The target is a phage protein from Prokaryotic dsDNA virus sp.

Target sequence: MNKYLEAKSWCLANNIKIYIVPIRNKKECYVEVDNNGQIIRSPNTYKNQSIASDKIWDLNLHFFENNKKK

Starting nanobody, numbered sequentially along the chain: EVQLVESGGGLVRAGGSLRLSCAASLRSSRGIILNMGWFRQDPGKEREFVAAIRTASGSTSYPDSVKGRFTISKDNARNAVYLQMNNLKPEDTAVYYCAVELFGARRGNGFGYWGQGTQVTVSS

Computed backbone of the complex, before any changes:
Amino acid sequence: MNKYLEAKSWCLANNIKIYIVPIRNKKECYVEVDNNGQIIRSPNTYKNQSIASDKIWDLNLHFFENNKKK
Amino acid sequence: EVQLVESGGGLVRAGGSLRLSCAASLRSSRGIILNMGWFRQDPGKEREFVAAIRTASGSTSYPDSVKGRFTISKDNARNAVYLQMNNLKPEDTAVYYCAVELFGARRGNGFGYWGQGTQVTVSS
Repeated sequence: MNKYLEAKSWCLANNIKIYIVPIRNKKECYVEVDNNGQIIRSPNTYKNQSIASDKIWDLNLHFFENNKKK
Repeated sequence: EVQLVESGGGLVRAGGSLRLSCAASLRSSRGIILNMGWFRQDPGKEREFVAAIRTASGSTSYPDSVKGRFTISKDNARNAVYLQMNNLKPEDTAVYYCAVELFGARRGNGFGYWGQGTQVTVSS
């Protein structure tokens, strides 16, 4: 379903930004969460942007689902 | 980090069933469990992927060797994962390990955290 798109929209509306941080001249990249100014970056790289994108969708859904339980 | 405790292993006859449980205890409320899964290993063999579930979406993955016989499920409120194993065969005999993927942790890419394992023995 488009639960992922709903989660992404909710995160953006709540100032939660989750994005890829590329590495110059490499296919490897980091993922970073900016939760209302509190920043957490993945400590290790992901192999490519496709894998990182999968993690970003999981993270968006995590924040969305955990805040619905309020 | 995270503590993983498996349970539910044992001895069962071929054709039988077992249900494995794994509870994850996060040290910090800031931990994000992205993925939970089960792996197995017999002495002298490589560790084999058995099942995984993405904790937010519920999306599951299985290799062909167990597809249709094993079912992974989750209880996010308890940070728990379960493996229902049906129609067990002697070749399913192994130590079964619970594993998790955490985001933002030192071992954060892939399944970096593992339990101590629980023995499953399937007799003829």

All structures and outcomes here are computed predictions, and none has been tested experimentally.

What does R106Y, in the binder's CDR3, do?

Predicted affinity is about the same, so the starting design remains the baseline. The arginine only grazes P43 and N44 in a target loop, while the tyrosine mutant makes a backbone hydrogen bond with N44. Such a bond needs no particular side chain, and it brings no evident benefit here.

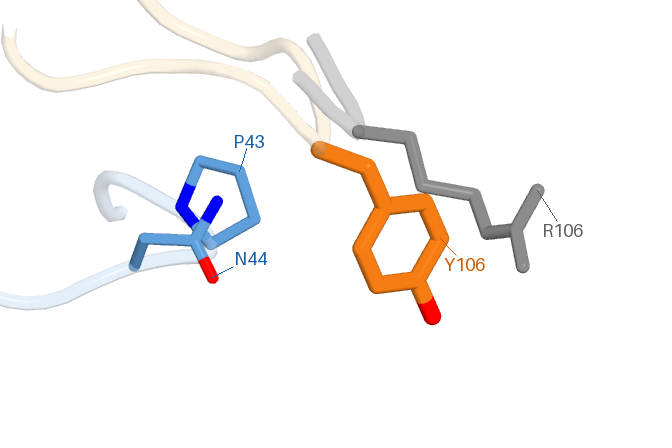
R106Y beside target P43 and N44, with the old side chain gray, the new one orange and target residues blue. These views use one predicted model apiece and draw its polar contacts as dashes; the discussion ignores those that don't recur across predictions.

How does T55W, in CDR2, fare?

Predicted affinity increases, and this mutant becomes the baseline. Neither threonine nor tryptophan keeps steady contact with the target, but the neighboring binder residue R54 gains a hydrogen bond to the backbone of target D54. The bulky ring may influence how CDR2 sits, though that is only an inference.

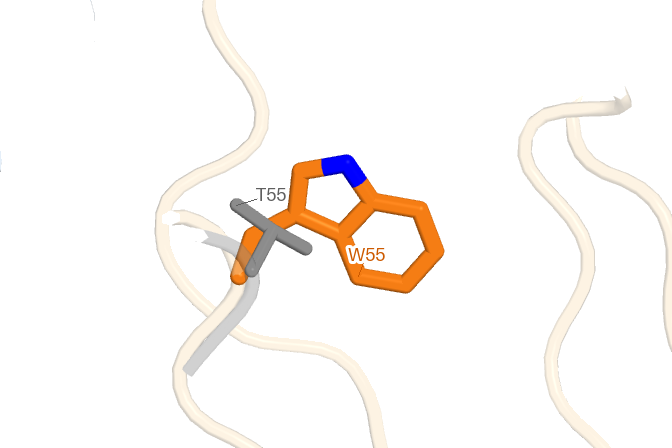
T55W, with no target residue near enough to draw.

What about R54L+G104Y, in CDR2 and CDR3?

Predicted affinity is much lower, and the mutant has no reliable modelled pose. Binder R54 forms a salt bridge with target D58 as well as its bond to the D54 backbone, and leucine's side chain can make neither. Tyrosine also adds bulk where binder G104 skims target I40 and P43. Either mutation could be responsible.

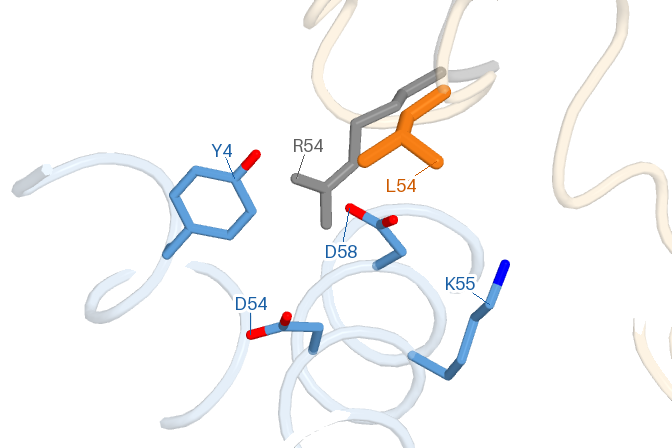
R54L with target Y4, D54, K55 and D58.

How does S57G+N109F, in the same two loops, compare?

Predicted affinity decreases sharply. Binder S57 hydrogen-bonds to target Y4, whereas glycine only brushes K3, Y4 and L61. Phenylalanine at binder position 109 still lies against target Y46 but lacks the asparagine's hydrogen bond to the T45 backbone. Both mutations remove polar contacts, and their effects cannot be separated.

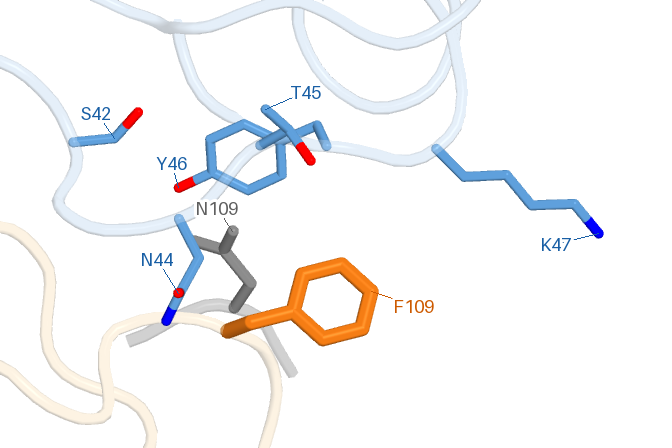
N109F with target S42, N44, T45, Y46 and K47.

What happens with L34I, in CDR1?

Predicted affinity is lower. Isoleucine keeps the leucine's contact with target L59 and adds D58, while binder R54 loses its bond to the target backbone. Isoleucine branches closer to the main chain, so it may fit this helix less well despite touching more of it.

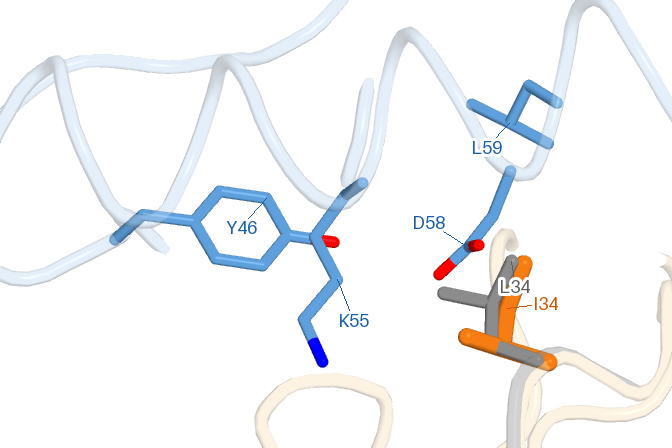
L34I with target Y46, K55, D58 and L59.

And R54Y, in CDR2?

Predicted affinity decreases greatly, and the model cannot place the binder with confidence. Tyrosine can donate a hydrogen bond, but it has no positive charge to pair with target D58. Together with the leucine mutant, this suggests that the acidic patch calls for arginine's charge and reach.

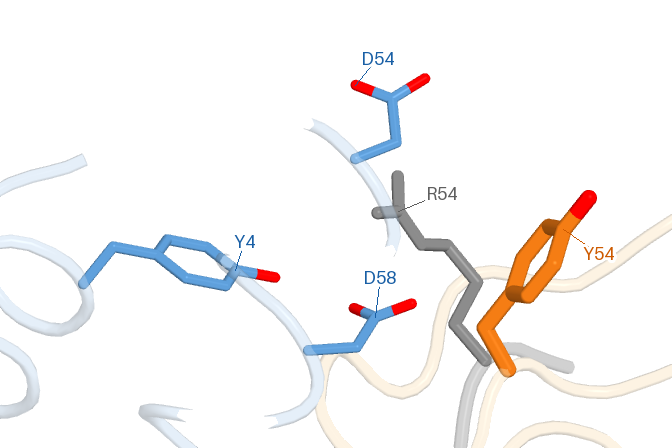
R54Y with target Y4, D54 and D58.

What is the effect of G108S, in CDR3?

Predicted affinity hardly changes, and the baseline keeps its glycine. Serine rests against target P43, where glycine only grazes N44, and binder R54 loses its bond to the target backbone. There seems to be room for a small side chain, with no net gain.

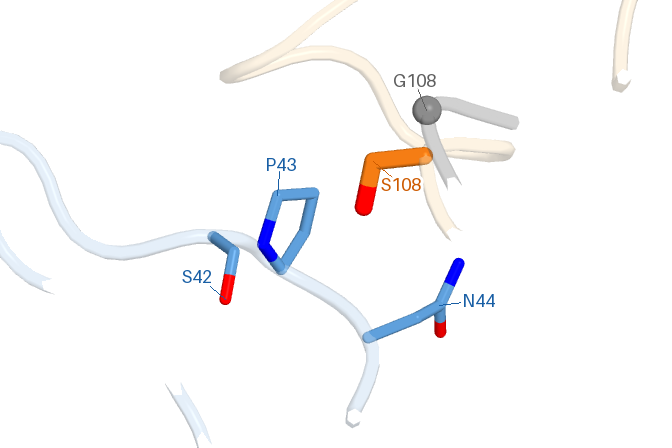
G108S with target S42, P43 and N44.

Where does G31L, in CDR1, leave the design?

Predicted affinity is much higher, and G31L joins T55W in the baseline. Neither residue touches the target steadily, and the binder loses the bonds from R54 to the target's D54 backbone and from its R106 backbone to target N44. The contacts do not explain the gain. Replacing a flexible glycine might steady the loop next to binder I32, which sits on a target helix.

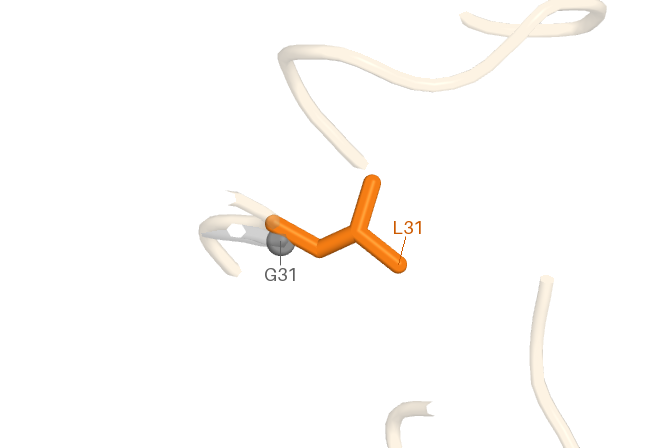
G31L, with no target residue within drawing range.

What comes of F103L, in CDR3?

There is a large decrease in predicted affinity, with no dependable pose. Binder F103 lies against target V31, V33, S42 and L59, a mostly hydrophobic patch where strands meet a helix. Leucine is hydrophobic too, but probably lacks the size and flat face needed to fill it.

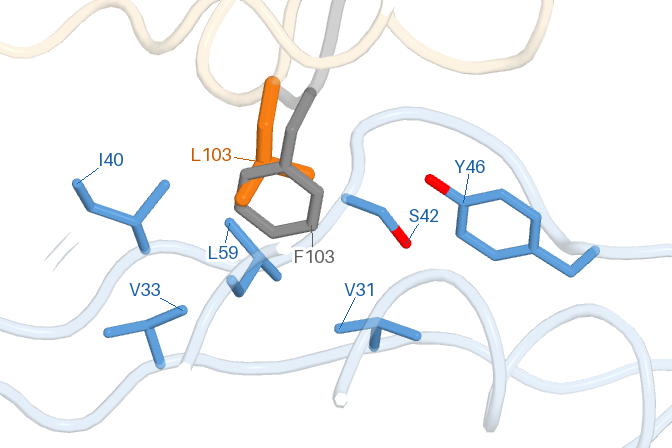
F103L with target V31, V33, I40, S42, Y46 and L59.

How do the CDR3 mutations E101L+G104Y fare?

Predicted affinity is far lower, and no convincing complex emerges. Leucine cannot keep the salt bridge between binder E101 and target K55, and tyrosine may crowd target P43, which G104 only skims. G104Y is again paired with another mutation, so its own effect is unknown.

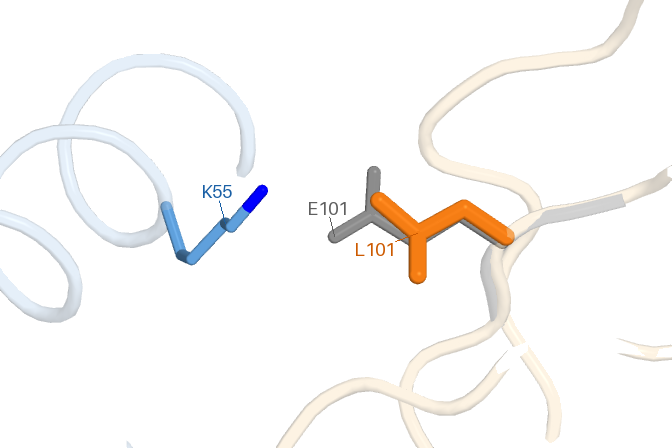
E101L with target K55, the mutant laid onto the earlier design's pose.

What about R30T+N109E, in CDR1 and CDR3?

Predicted affinity increases, and both mutations enter the baseline. Threonine keeps the arginine's contact with target I40. In this baseline, binder N109 only brushes target N44 through K47 and I51, whereas glutamate settles against Y46, K47 and I51 and hydrogen-bonds to the K47 backbone. Its extra length and negative charge may suit a site beside a lysine, but the gain can be credited only to the pair.

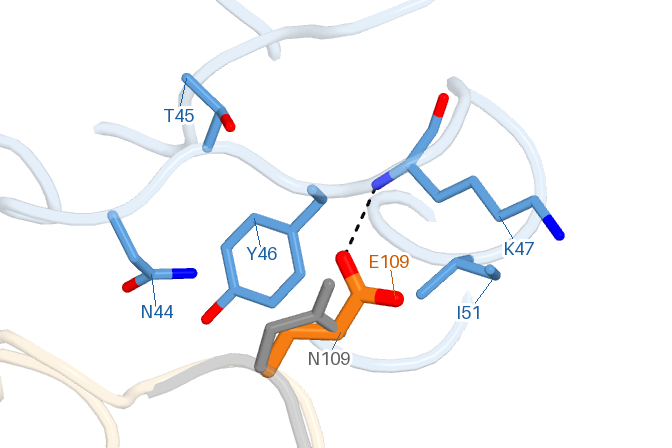
N109E with target N44, T45, Y46, K47 and I51.

What does S57T+G108R, in CDR2 and CDR3, do?

Predicted affinity decreases steeply. Threonine sits more firmly on target Y4 than the serine now does, while the arginine merely grazes target N44. Elsewhere, binder A56 trades target H62 for D58, binder L34 loses target K55, and binder E109 loses its bond to the K47 backbone. The added bulk may shift the binder, though either mutation could be the cause.

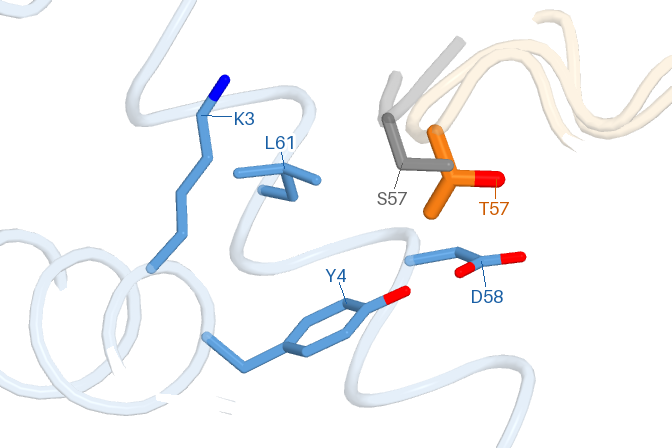
S57T with target K3, Y4, D58 and L61.

How does E101Y, in CDR3, compare?

Predicted affinity is much lower, and the binder's placement becomes uncertain. A large neutral ring replaces the carboxylate that pairs with target K55. Lost charge and a poor fit could both contribute.

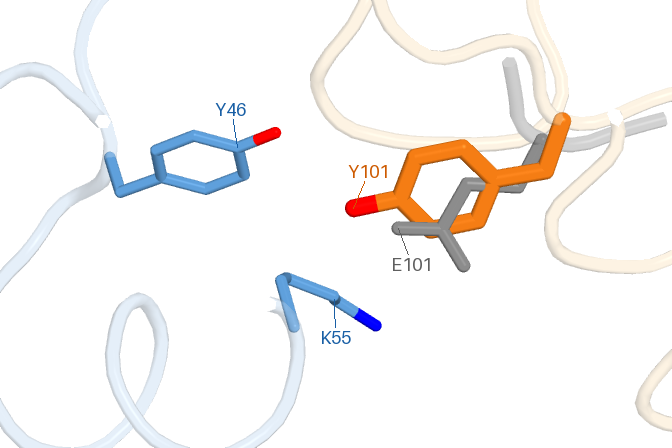
E101Y with target Y46 and K55.

What happens with I32M, in CDR1?

A large decrease in predicted affinity follows. Methionine touches the same target residues as isoleucine: L59, H62 and F63. Binder L34 loses target K55, while binder R106 regains its backbone bond with target N44. These small shifts hardly explain the result, but the stiffer, branched isoleucine may fit the helix more snugly.

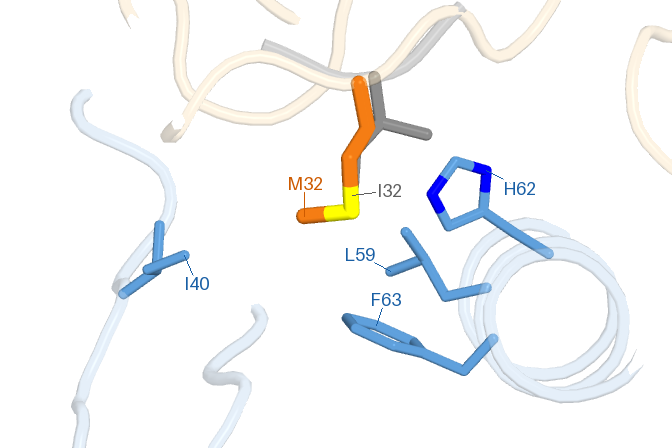
I32M with target I40, L59, H62 and F63.

And E101D, in CDR3?

Predicted affinity is far lower, even though aspartate keeps the salt bridge with target K55. Charge alone is evidently not enough. The side chain is one carbon shorter, so reaching the lysine may strain the loop or the pose.

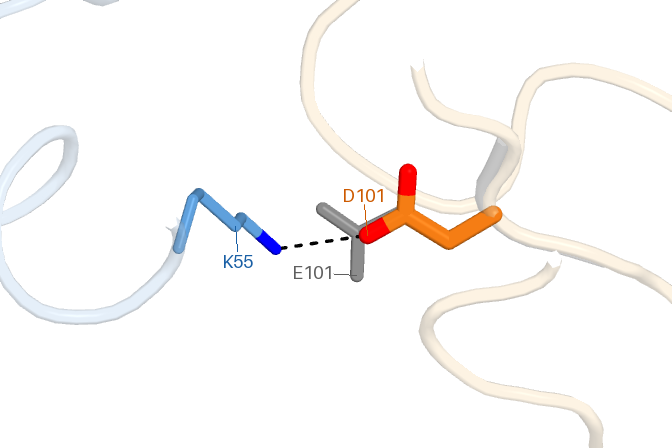
E101D with target K55.

What does E101V do at that position?

Predicted affinity decreases. Valine gives up the salt bridge and only brushes target K55, while binder E109 gains a backbone hydrogen bond with that lysine. This may partly compensate, since the loss is milder than with aspartate or tyrosine. Fit seems to matter here alongside charge.

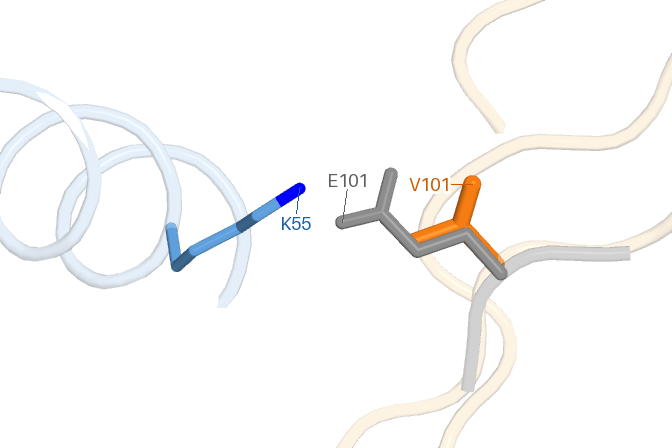
E101V with target K55.

How does F103V+G108A, in CDR3, fare?

Predicted affinity is much lower, with no trustworthy pose. Valine is far smaller than the ring that covers target V31, V33, S42 and L59, while alanine adds only a methyl near target N44 and Y46. The earlier F103L and G108S results make F103V the likelier cause, though it is not isolated.

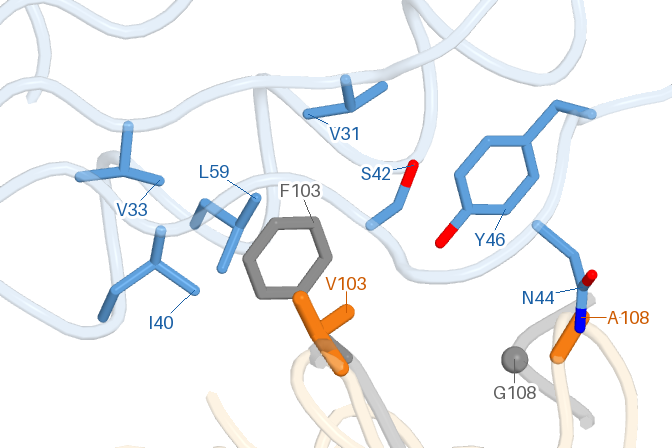
F103V+G108A with target V31, V33, I40, S42, N44, Y46 and L59.

What about L34M+F103V, in CDR1 and CDR3?

Predicted affinity decreases sharply, and the pose is unresolved. Binder L34 lies against target K55 and L59, and F103 also touches L59, so both mutations alter the packing around that residue. Losing the ring may be enough to explain the result, which leaves methionine's own effect unknown.

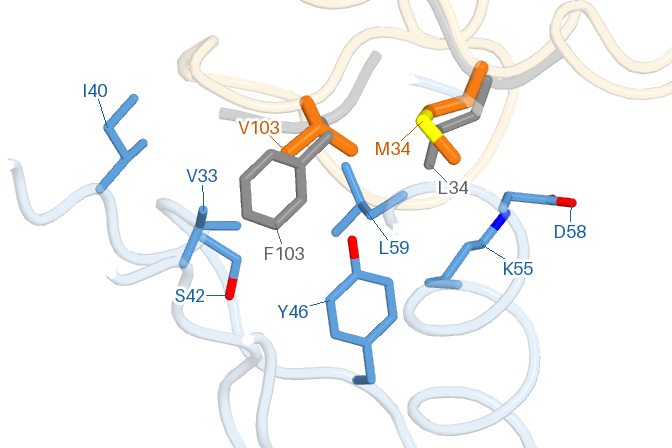
L34M+F103V with target V33, I40, S42, Y46, K55, D58 and L59.

Which design is best overall?

It carries R30T+G31L+T55W+N109E, with a confidently modelled interface and much higher predicted affinity than the starting nanobody.

Its sequence: EVQLVESGGGLVRAGGSLRLSCAASLRSSTLIILNMGWFRQDPGKEREFVAAIRWASGSTSYPDSVKGRFTISKDNARNAVYLQMNNLKPEDTAVYYCAVELFGARRGEGFGYWGQGTQVTVSS

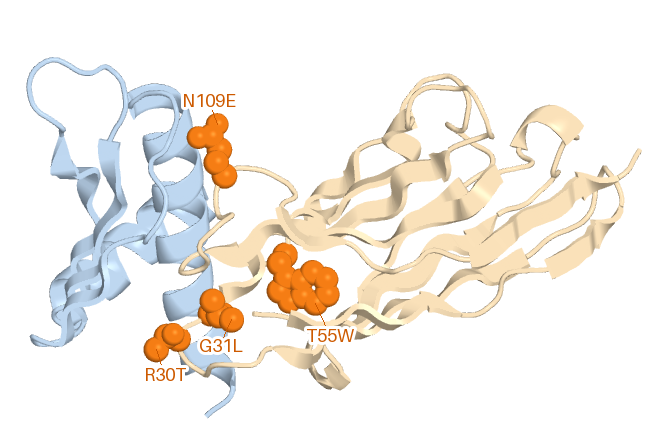
The final complex, with the target pale blue, the binder pale orange and side chains that differ from the start as orange spheres.

What does this target want from a binder?

The predictions favor closely fitted hydrophobic side chains around target L59. These are the binder's aromatic F103, which also covers V31, V33 and S42, its I32, which also meets H62 and F63, and its L34, which also meets K55. They favor complementary charges of the right length too, with binder R54 pairing with target D54 and D58, and binder E101 with target K55.

Around this core, binder A56 rests on target L61 and H62. Binder T30 on target I40 and binder E109 against target Y46, K47 and I51 are favored as a pair. The binder's L31 and W55 each raise predicted affinity without steady target contact, so loop residues outside the interface deserve attention.

The predictions argue against shrinking binder F103, removing the charge of R54, or assuming that I32M, L34I and E101D are safe because they look conservative. Mutations at binder positions 57 and 104 appear only in pairs with much lower predicted affinity, so they warrant caution. An added contact is not by itself a sign of higher predicted affinity.